A histidine in a loop of the target, the MmcQ protein from Bacillota, marked this site: four side chains of the starting 69-residue minibinder gathered around it. All structures, and all verdicts on whether an edit helped binding, were computed rather than measured.

Target sequence: MERKELLAYIEQKYQVQAEYLWQKFPTYAVFRQQANRKWFALVMTVPAAKLGLSGQGSEELLNVKLDPELVGLLKQMPGFLPAYHMNKATWISIRLKQIAAEQIKDLLAQSYDLTQK

Starting binder: MLTENELRLRPFPPSEEAFRAFVRRLRARRAAGLTANAIDDERYGGNEERYFNLVIDSPYDDADELFAQ

Co-folded model of the target and the binder:
Amino acid sequence: MERKELLAYIEQKYQVQAEYLWQKFPTYAVFRQQANRKWFALVMTVPAAKLGLSGQGSEELLNVKLDPELVGLLKQMPGFLPAYHMNKATWISIRLKQIAAEQIKDLLAQSYDLTQK
Amino acid sequence: MLTENELRLRPFPPSEEAFRAFVRRLRARRAAGLTANAIDDERYGGNEERYFNLVIDSPYDDADELFAQ
């Protein structure tokens, strides 16, 4: 799934707008619940080297909040990383180009449902 | 019986047996109060922006190392 496609999907599906909180990191897009302002998604472009990955270039990441048992399972699967810059027990990083769009959308829905409380 | 949220988890474990075991563990953790929200509330007050800001302004990859200093 492409970053631009993902951003549009989140905004349309959940009726929210991306928030860019840091001028130093212009690709870091935060998505919040409207009612309680909790984050349910964060989209980032991160150099592969900062993720411990080989090669040049950058990764397009989506961070979502999930049940800790699911986080533990997903960390062991290709296309998932320990959460970049968030609590690694409760968040996971998804490599957007490695994971099928339908799976990304399902995990987004779980993060959105979880953060509504 | 499985909740709608539990059914959404079915594709991730490698088998139906693994899925059922996974749901049992998930239910046990929830009964013990070890939910994602509870963990974040205890650790950082659930303040994602504060957590993130501490990490990006430090040489560490997560805020737990900062609090351990």
């Amino acid at each position: 799934m492409e970053r631009k496609e993902l951003l549009a999907y989140i905004e349309q599906k959940y009726q929210v707008q991306a928030e860019y909180l840091w001028q130093k990191f212009p690709t870091y897009a935060v998505f919040r619940q409207q009612a309680n302002r909790k984050w349910f998604a964060l989209v980032m472009t991160v150099p592969a080297a900062k993720l411990g990955l080989s090669g040049q270039g950058s990764e397009e990441l989506l961070n979502v909040k999930l049940d800790p048992e699911l986080v533990g399972l997903l960390k062991q699967m290709p296309g998932f990383l320990p959460a970049y810059h968030m609590n690694k027990a409760t968040w996971i990083s998804i490599r957007l180009k490695q994971i099928a769009a339908e799976q990304i959308k399902d995990l987004l829905a779980q993060s959105y449902d979880l953060t509504q409380k | 019986m499985l909740t709608e949220n539990e059914l959404r988890l079915r594709p991730f474990p490698p088998s139906e047996e693994a899925f059922r075991a996974f749901v049992r563990r998930l239910r046990a953790r929830r009964a013990a109060g070890l939910t994602a929200n509870a963990i974040d509330d205890e650790r950082y007050g659930g303040n994602e922006e504060r957590y993130f800001n501490l990490v990006i302004d430090s040489p560490y990859d997560d805020a737990d190392e900062l609090f351990a200093q």

Each variant was made from the reference, meaning the best design up to that point, and compared with it. Edits always refer to binder residues.

## Variant 1: D64->P

The D64->P variant lost predicted affinity and was dropped. This loop aspartate had no lasting contact with the target, and the variant could not be placed reliably. Proline restricts the backbone, but the contacts did not explain the loss.

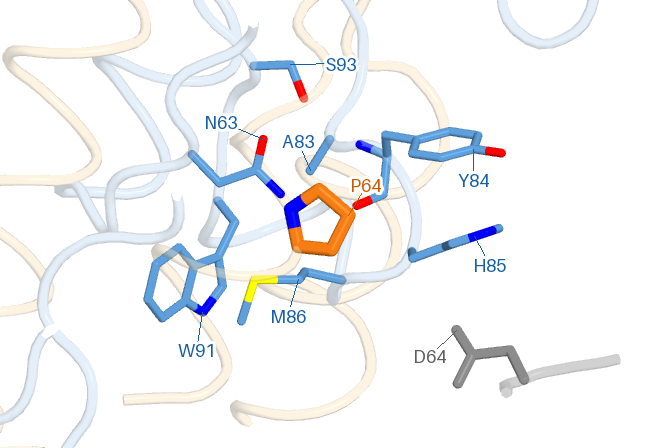
D64->P overlaid on the reference pose near target Y84, H85 and M86, with the old side chain gray, the new one orange and target residues blue. The close-ups each come from a single predicted structure, whose polar contacts are dashed; the text follows the consensus of the predictions, so the two can differ.

## Variant 2: R25->E, N37->V

R25->E and N37->V shifted modelled binding unfavorably and were discarded. In helix 2, R25 had formed a salt bridge with target E69, while N37 in helix 3 had hydrogen-bonded to target K65 and the L114 backbone. The new pose was uncertain, but charge repulsion and valine's lack of a polar group were both plausible causes.

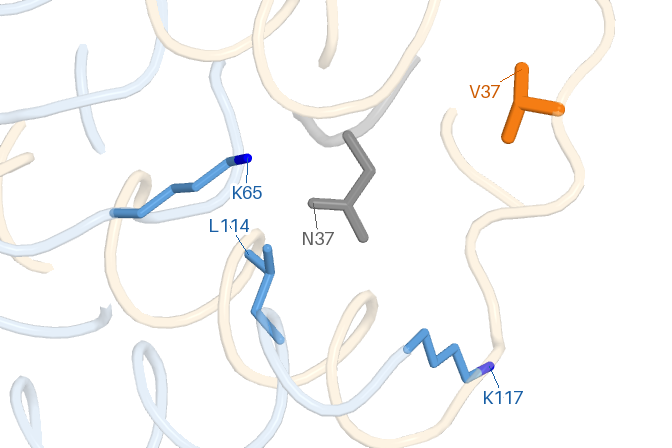
N37->V overlaid on the reference pose beside target K65, L114 and K117.

## Variant 3: N53->M, I56->L

With N53->M and I56->L in place, predicted binding was worse, so the reference stood. N53 in helix 4 had hydrogen-bonded to target W22, and loop residue I56 had rested against target W22, F25 and H85. No dependable pose emerged. Losing the hydrogen bond or changing the branching may have hurt.

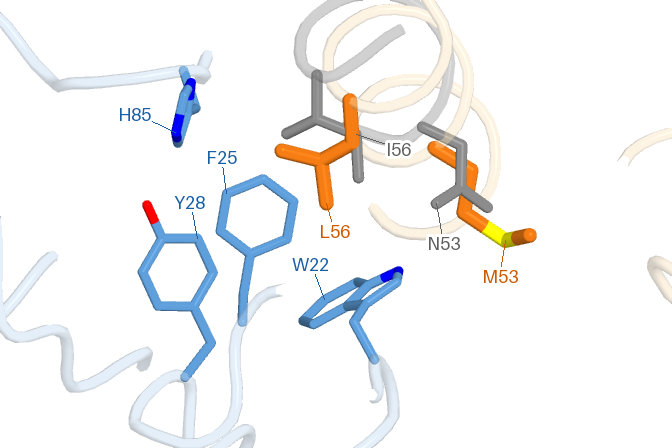
N53->M and I56->L beside target W22, F25, Y28 and H85.

## Variant 4: L34->F, Y44->F

The variant with L34->F and Y44->F lost computed affinity and was set aside. Loop residue L34 had only grazed target P68, and Y44 in helix 3 had leaned on target N87. With the new placement unresolved, neither the added bulk nor the missing hydroxyl could be singled out.

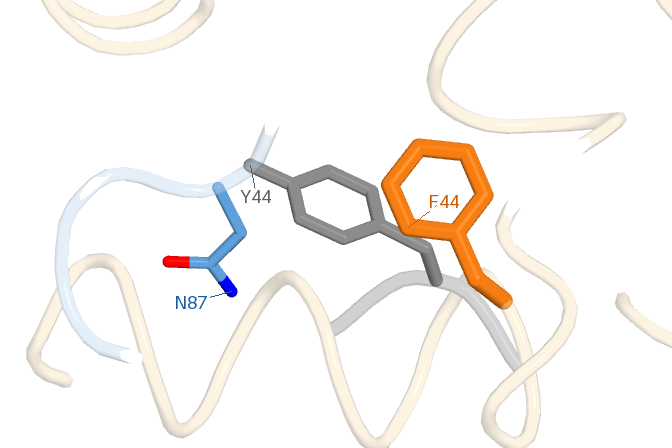
Y44->F beside target N87.

## Variant 5: A36->S, D61->L

A36->S and D61->L weakened predicted binding and were not kept. A36 in helix 3 had nestled among target K65, P68, T90 and L114, and loop residue D61 had paired with target K88. The variant's pose was unreliable, though a hydroxyl in a snug spot or the missing salt bridge could account for the loss.

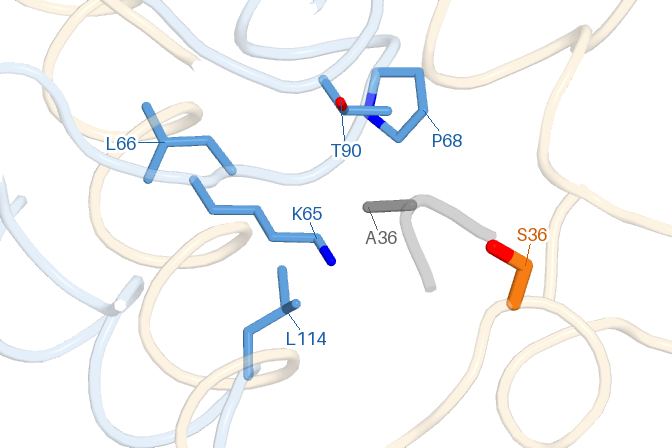
A36->S overlaid on the reference pose among target K65, P68, T90 and L114.

## Variant 6: F12->K, E48->Q

With F12->K and E48->Q, the binder was expected to bind worse, and the reference stayed. F12 in helix 1 had covered target L74, Q103 and L107, while E48 in helix 4 had formed a salt bridge with target K38. The new contacts were uncertain. Either charging a largely nonpolar contact or neutralizing an ion pair could have been costly.

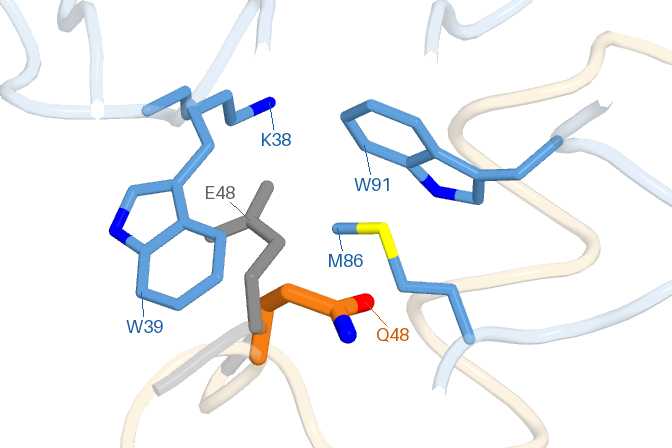
E48->Q near target K38, W39, M86 and W91.

## Variant 7: F22->L, L26->R, V55->A, D64->P

The variant with F22->L, L26->R, V55->A and D64->P gained predicted affinity and became the reference. In helix 2, R26 added a salt bridge to target D67, which leucine had merely touched, and L22 kept contact with target E69 but not L70. Loop residue A55 still met target H85, and P64 made no steady contact.

Matching an acid with arginine was an appealing explanation, but no edit was isolated. D64->P, unfavorable alone, was carried along.

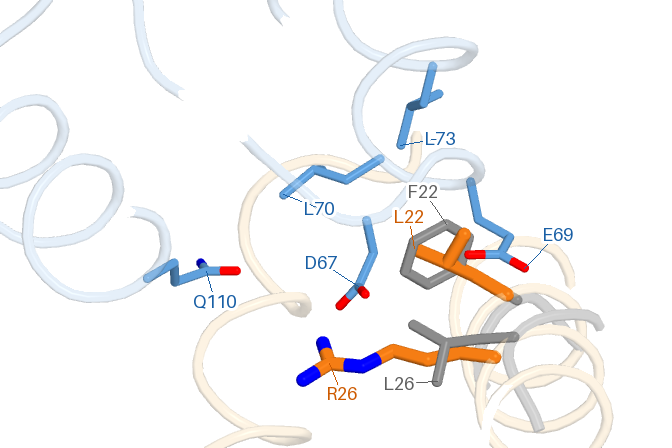
F22->L and L26->R beside target D67, E69 and L70.

## Variant 8: P13->F

P13->F, placed in the reference, greatly improved modelled binding and was kept. The loop proline had touched only target L73, whereas phenylalanine reached both L70 and L73, probably burying more of this hydrophobic helix face. Binder N5 also gained hydrogen bonds to target Q110, although binder F12 lost contact with target L70.

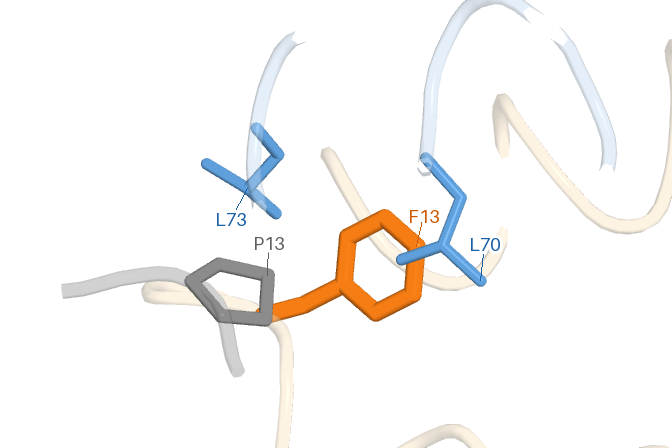
P13->F beside target L70 and L73.

## Variant 9: L9->I, I56->T

With L9->I and I56->T in place, predicted binding was better, and both were carried forward. In helix 1, I9 kept leucine's contact with target Q110 and added L70. T56 traded packing against target F25 and H85 for a backbone hydrogen bond to H85, and binder F52 and A55 gained similar bonds. Either edit could have supplied the gain.

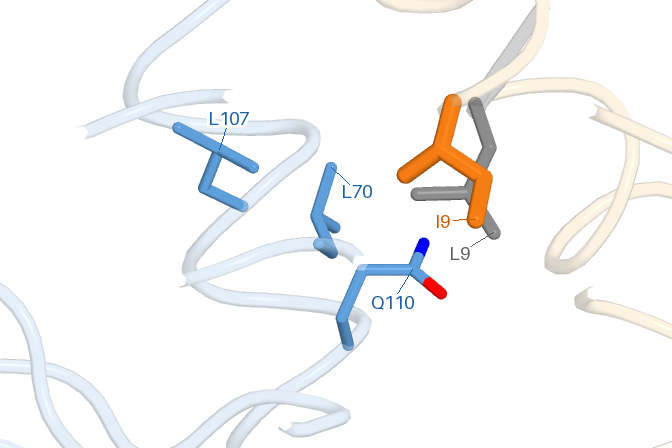
L9->I beside target L70, L107 and Q110.

## Variant 10: E48->H

The E48->H variant lost much predicted affinity and was rejected. Glutamate had lain against target K38 and W39, forming a salt bridge with the first and a hydrogen bond to the backbone of the second. Histidine instead hydrogen-bonded to target K65. A mostly neutral ring apparently could not replace the carboxylate.

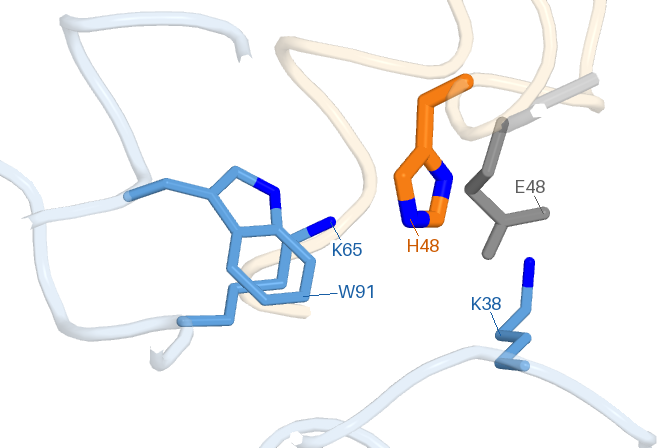
E48->H near target K38, K65 and W91, with the old binder overlaid on the new pose.

## Variant 11: E48->D

E48->D shifted computed binding sharply for the worse and was dropped. Aspartate retained the salt bridge to target K38 and the bond to the W39 backbone, but no longer packed against K38. Binder T56 and D61 also lost hydrogen bonds to target H85 and K88, respectively. The shorter acid may have kept its partners at the expense of the fit elsewhere.

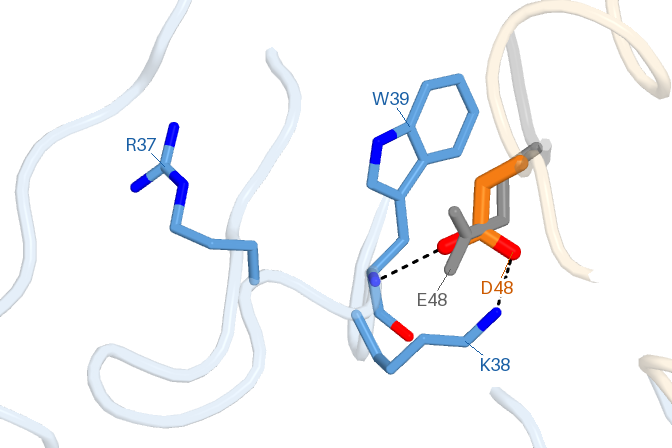
E48->D beside target R37, K38 and W39.

## Variant 12: F13->D, D57->L

With F13->D and D57->L, predicted binding was far worse, leaving the reference unchanged. F13 had covered target L70 and L73, while loop residue D57 had touched target K50 and hydrogen-bonded to Y84 and H85. Neither replacement held a steady contact. An acid probably suited the leucines poorly, and a leucine side chain could not make those hydrogen bonds.

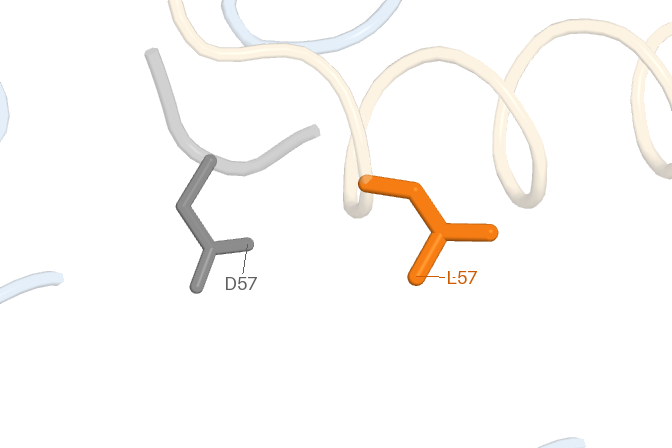
D57->L, with the old binder overlaid on the new pose and no target residue close enough to draw.

## Variant 13: I9->M, D41->S

The variant with I9->M and D41->S lost a great deal of modelled affinity and was discarded. Methionine only brushed target L70 and Q110, where isoleucine had packed. In helix 3, serine gave up aspartate's salt bridge with target K38. Both losses may have contributed.

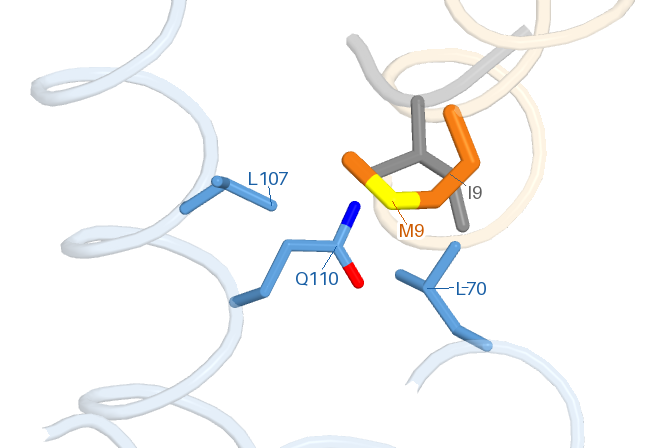
I9->M beside target L70, L107 and Q110.

## Variant 14: R25->K

R25->K left predicted binding about where it was, and the reference retained arginine. Both side chains lay against target E69 and formed a salt bridge with it, suggesting that positive charge mattered more than its exact shape.

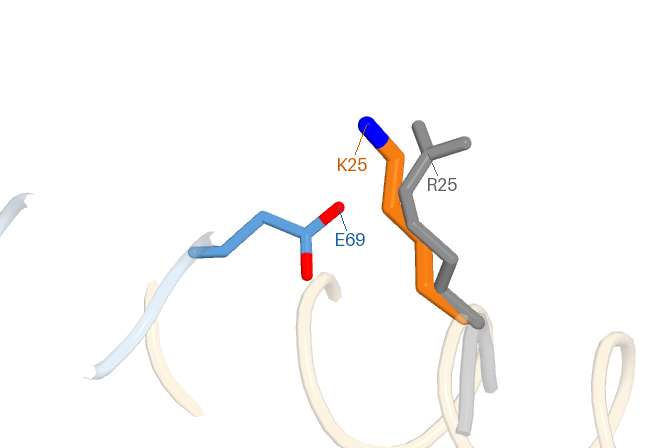
R25->K beside target E69.

## Variant 15: N37->D, E48->P, T56->I, D57->N

With N37->D, E48->P, T56->I and D57->N, the binder was predicted to bind worse, and none was kept. D37 formed salt bridges with target K38 and K65 but lost asparagine's bonds to the T115 and K117 backbone. P48 touched target W39, M86 and W91 without bridging to K38. I56 exchanged a backbone bond for packing against target W22, F25 and H85, and N57 lost aspartate's contacts. The lost polar contacts seemingly outweighed the additions.

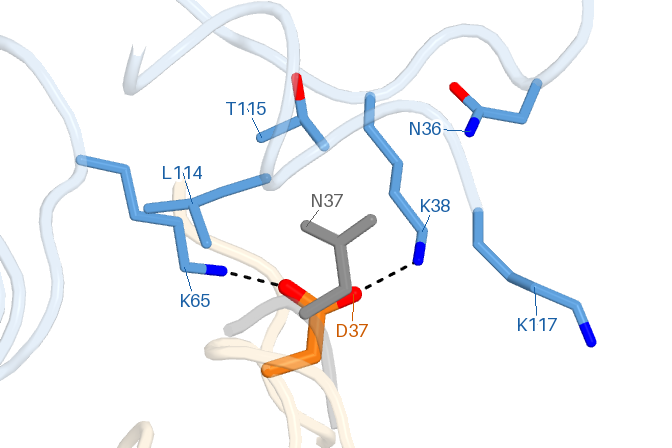
N37->D among target K38, K65, T115 and K117.

## Variant 16: F12->Y, R30->G, D57->N, D61->I

The variant with F12->Y, R30->G, D57->N and D61->I fell steeply in predicted affinity and was rejected. F12 had sat against target L74, Q103 and L107, and R30 in helix 2 had paired with target D113. D57 and D61 had hydrogen-bonded to the target loop spanning Y84 to K88. No trustworthy pose remained, so the loss could not be traced to any one edit.

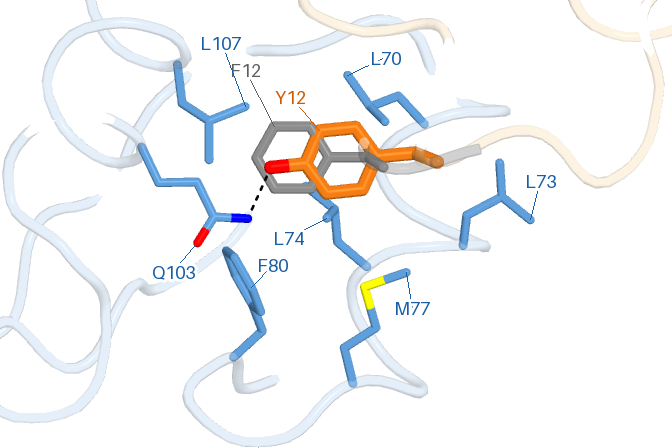
F12->Y near target L74, Q103 and L107.

## The final design

Variant 9 was the best overall, with far better predicted binding than the start and a confidently modelled interface. It carried L9->I, P13->F, F22->L, L26->R, V55->A, I56->T and D64->P.

Final binder: MLTENELRIRPFFPSEEAFRALVRRRRARRAAGLTANAIDDERYGGNEERYFNLATDSPYDDAPELFAQ

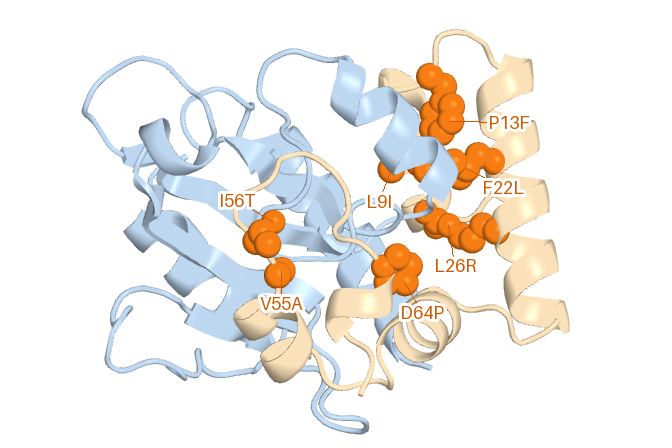
The final complex, with the target pale blue, the binder pale orange and side chains that differ from the start as orange spheres.

## What this target wants

The predictions favored hydrophobic side chains at binder positions 9, 12 and 13, over target L70, L73, L74 and L107, with F13 giving the only gain isolated to one edit. Along helix 2, they favored positive charges at 25, 26, 29 and 30, facing target D67, E69 and D113. Lysine served about as well as arginine at 25.

Around target K38 and K65, the favored design used N37, D40, D41 and especially E48, where both charge and reach appeared to matter. Binder F52, never edited, lay among target W22, Y28, W39, L42 and M44, while the nearby binder backbone and D57 hydrogen-bonded to target H85.

The predictions argued most directly against histidine or aspartate at binder position 48. Combined edits also suggested avoiding charges at 12 and 13, an acid at 25, and the removal of the acids at 41, 57 and 61.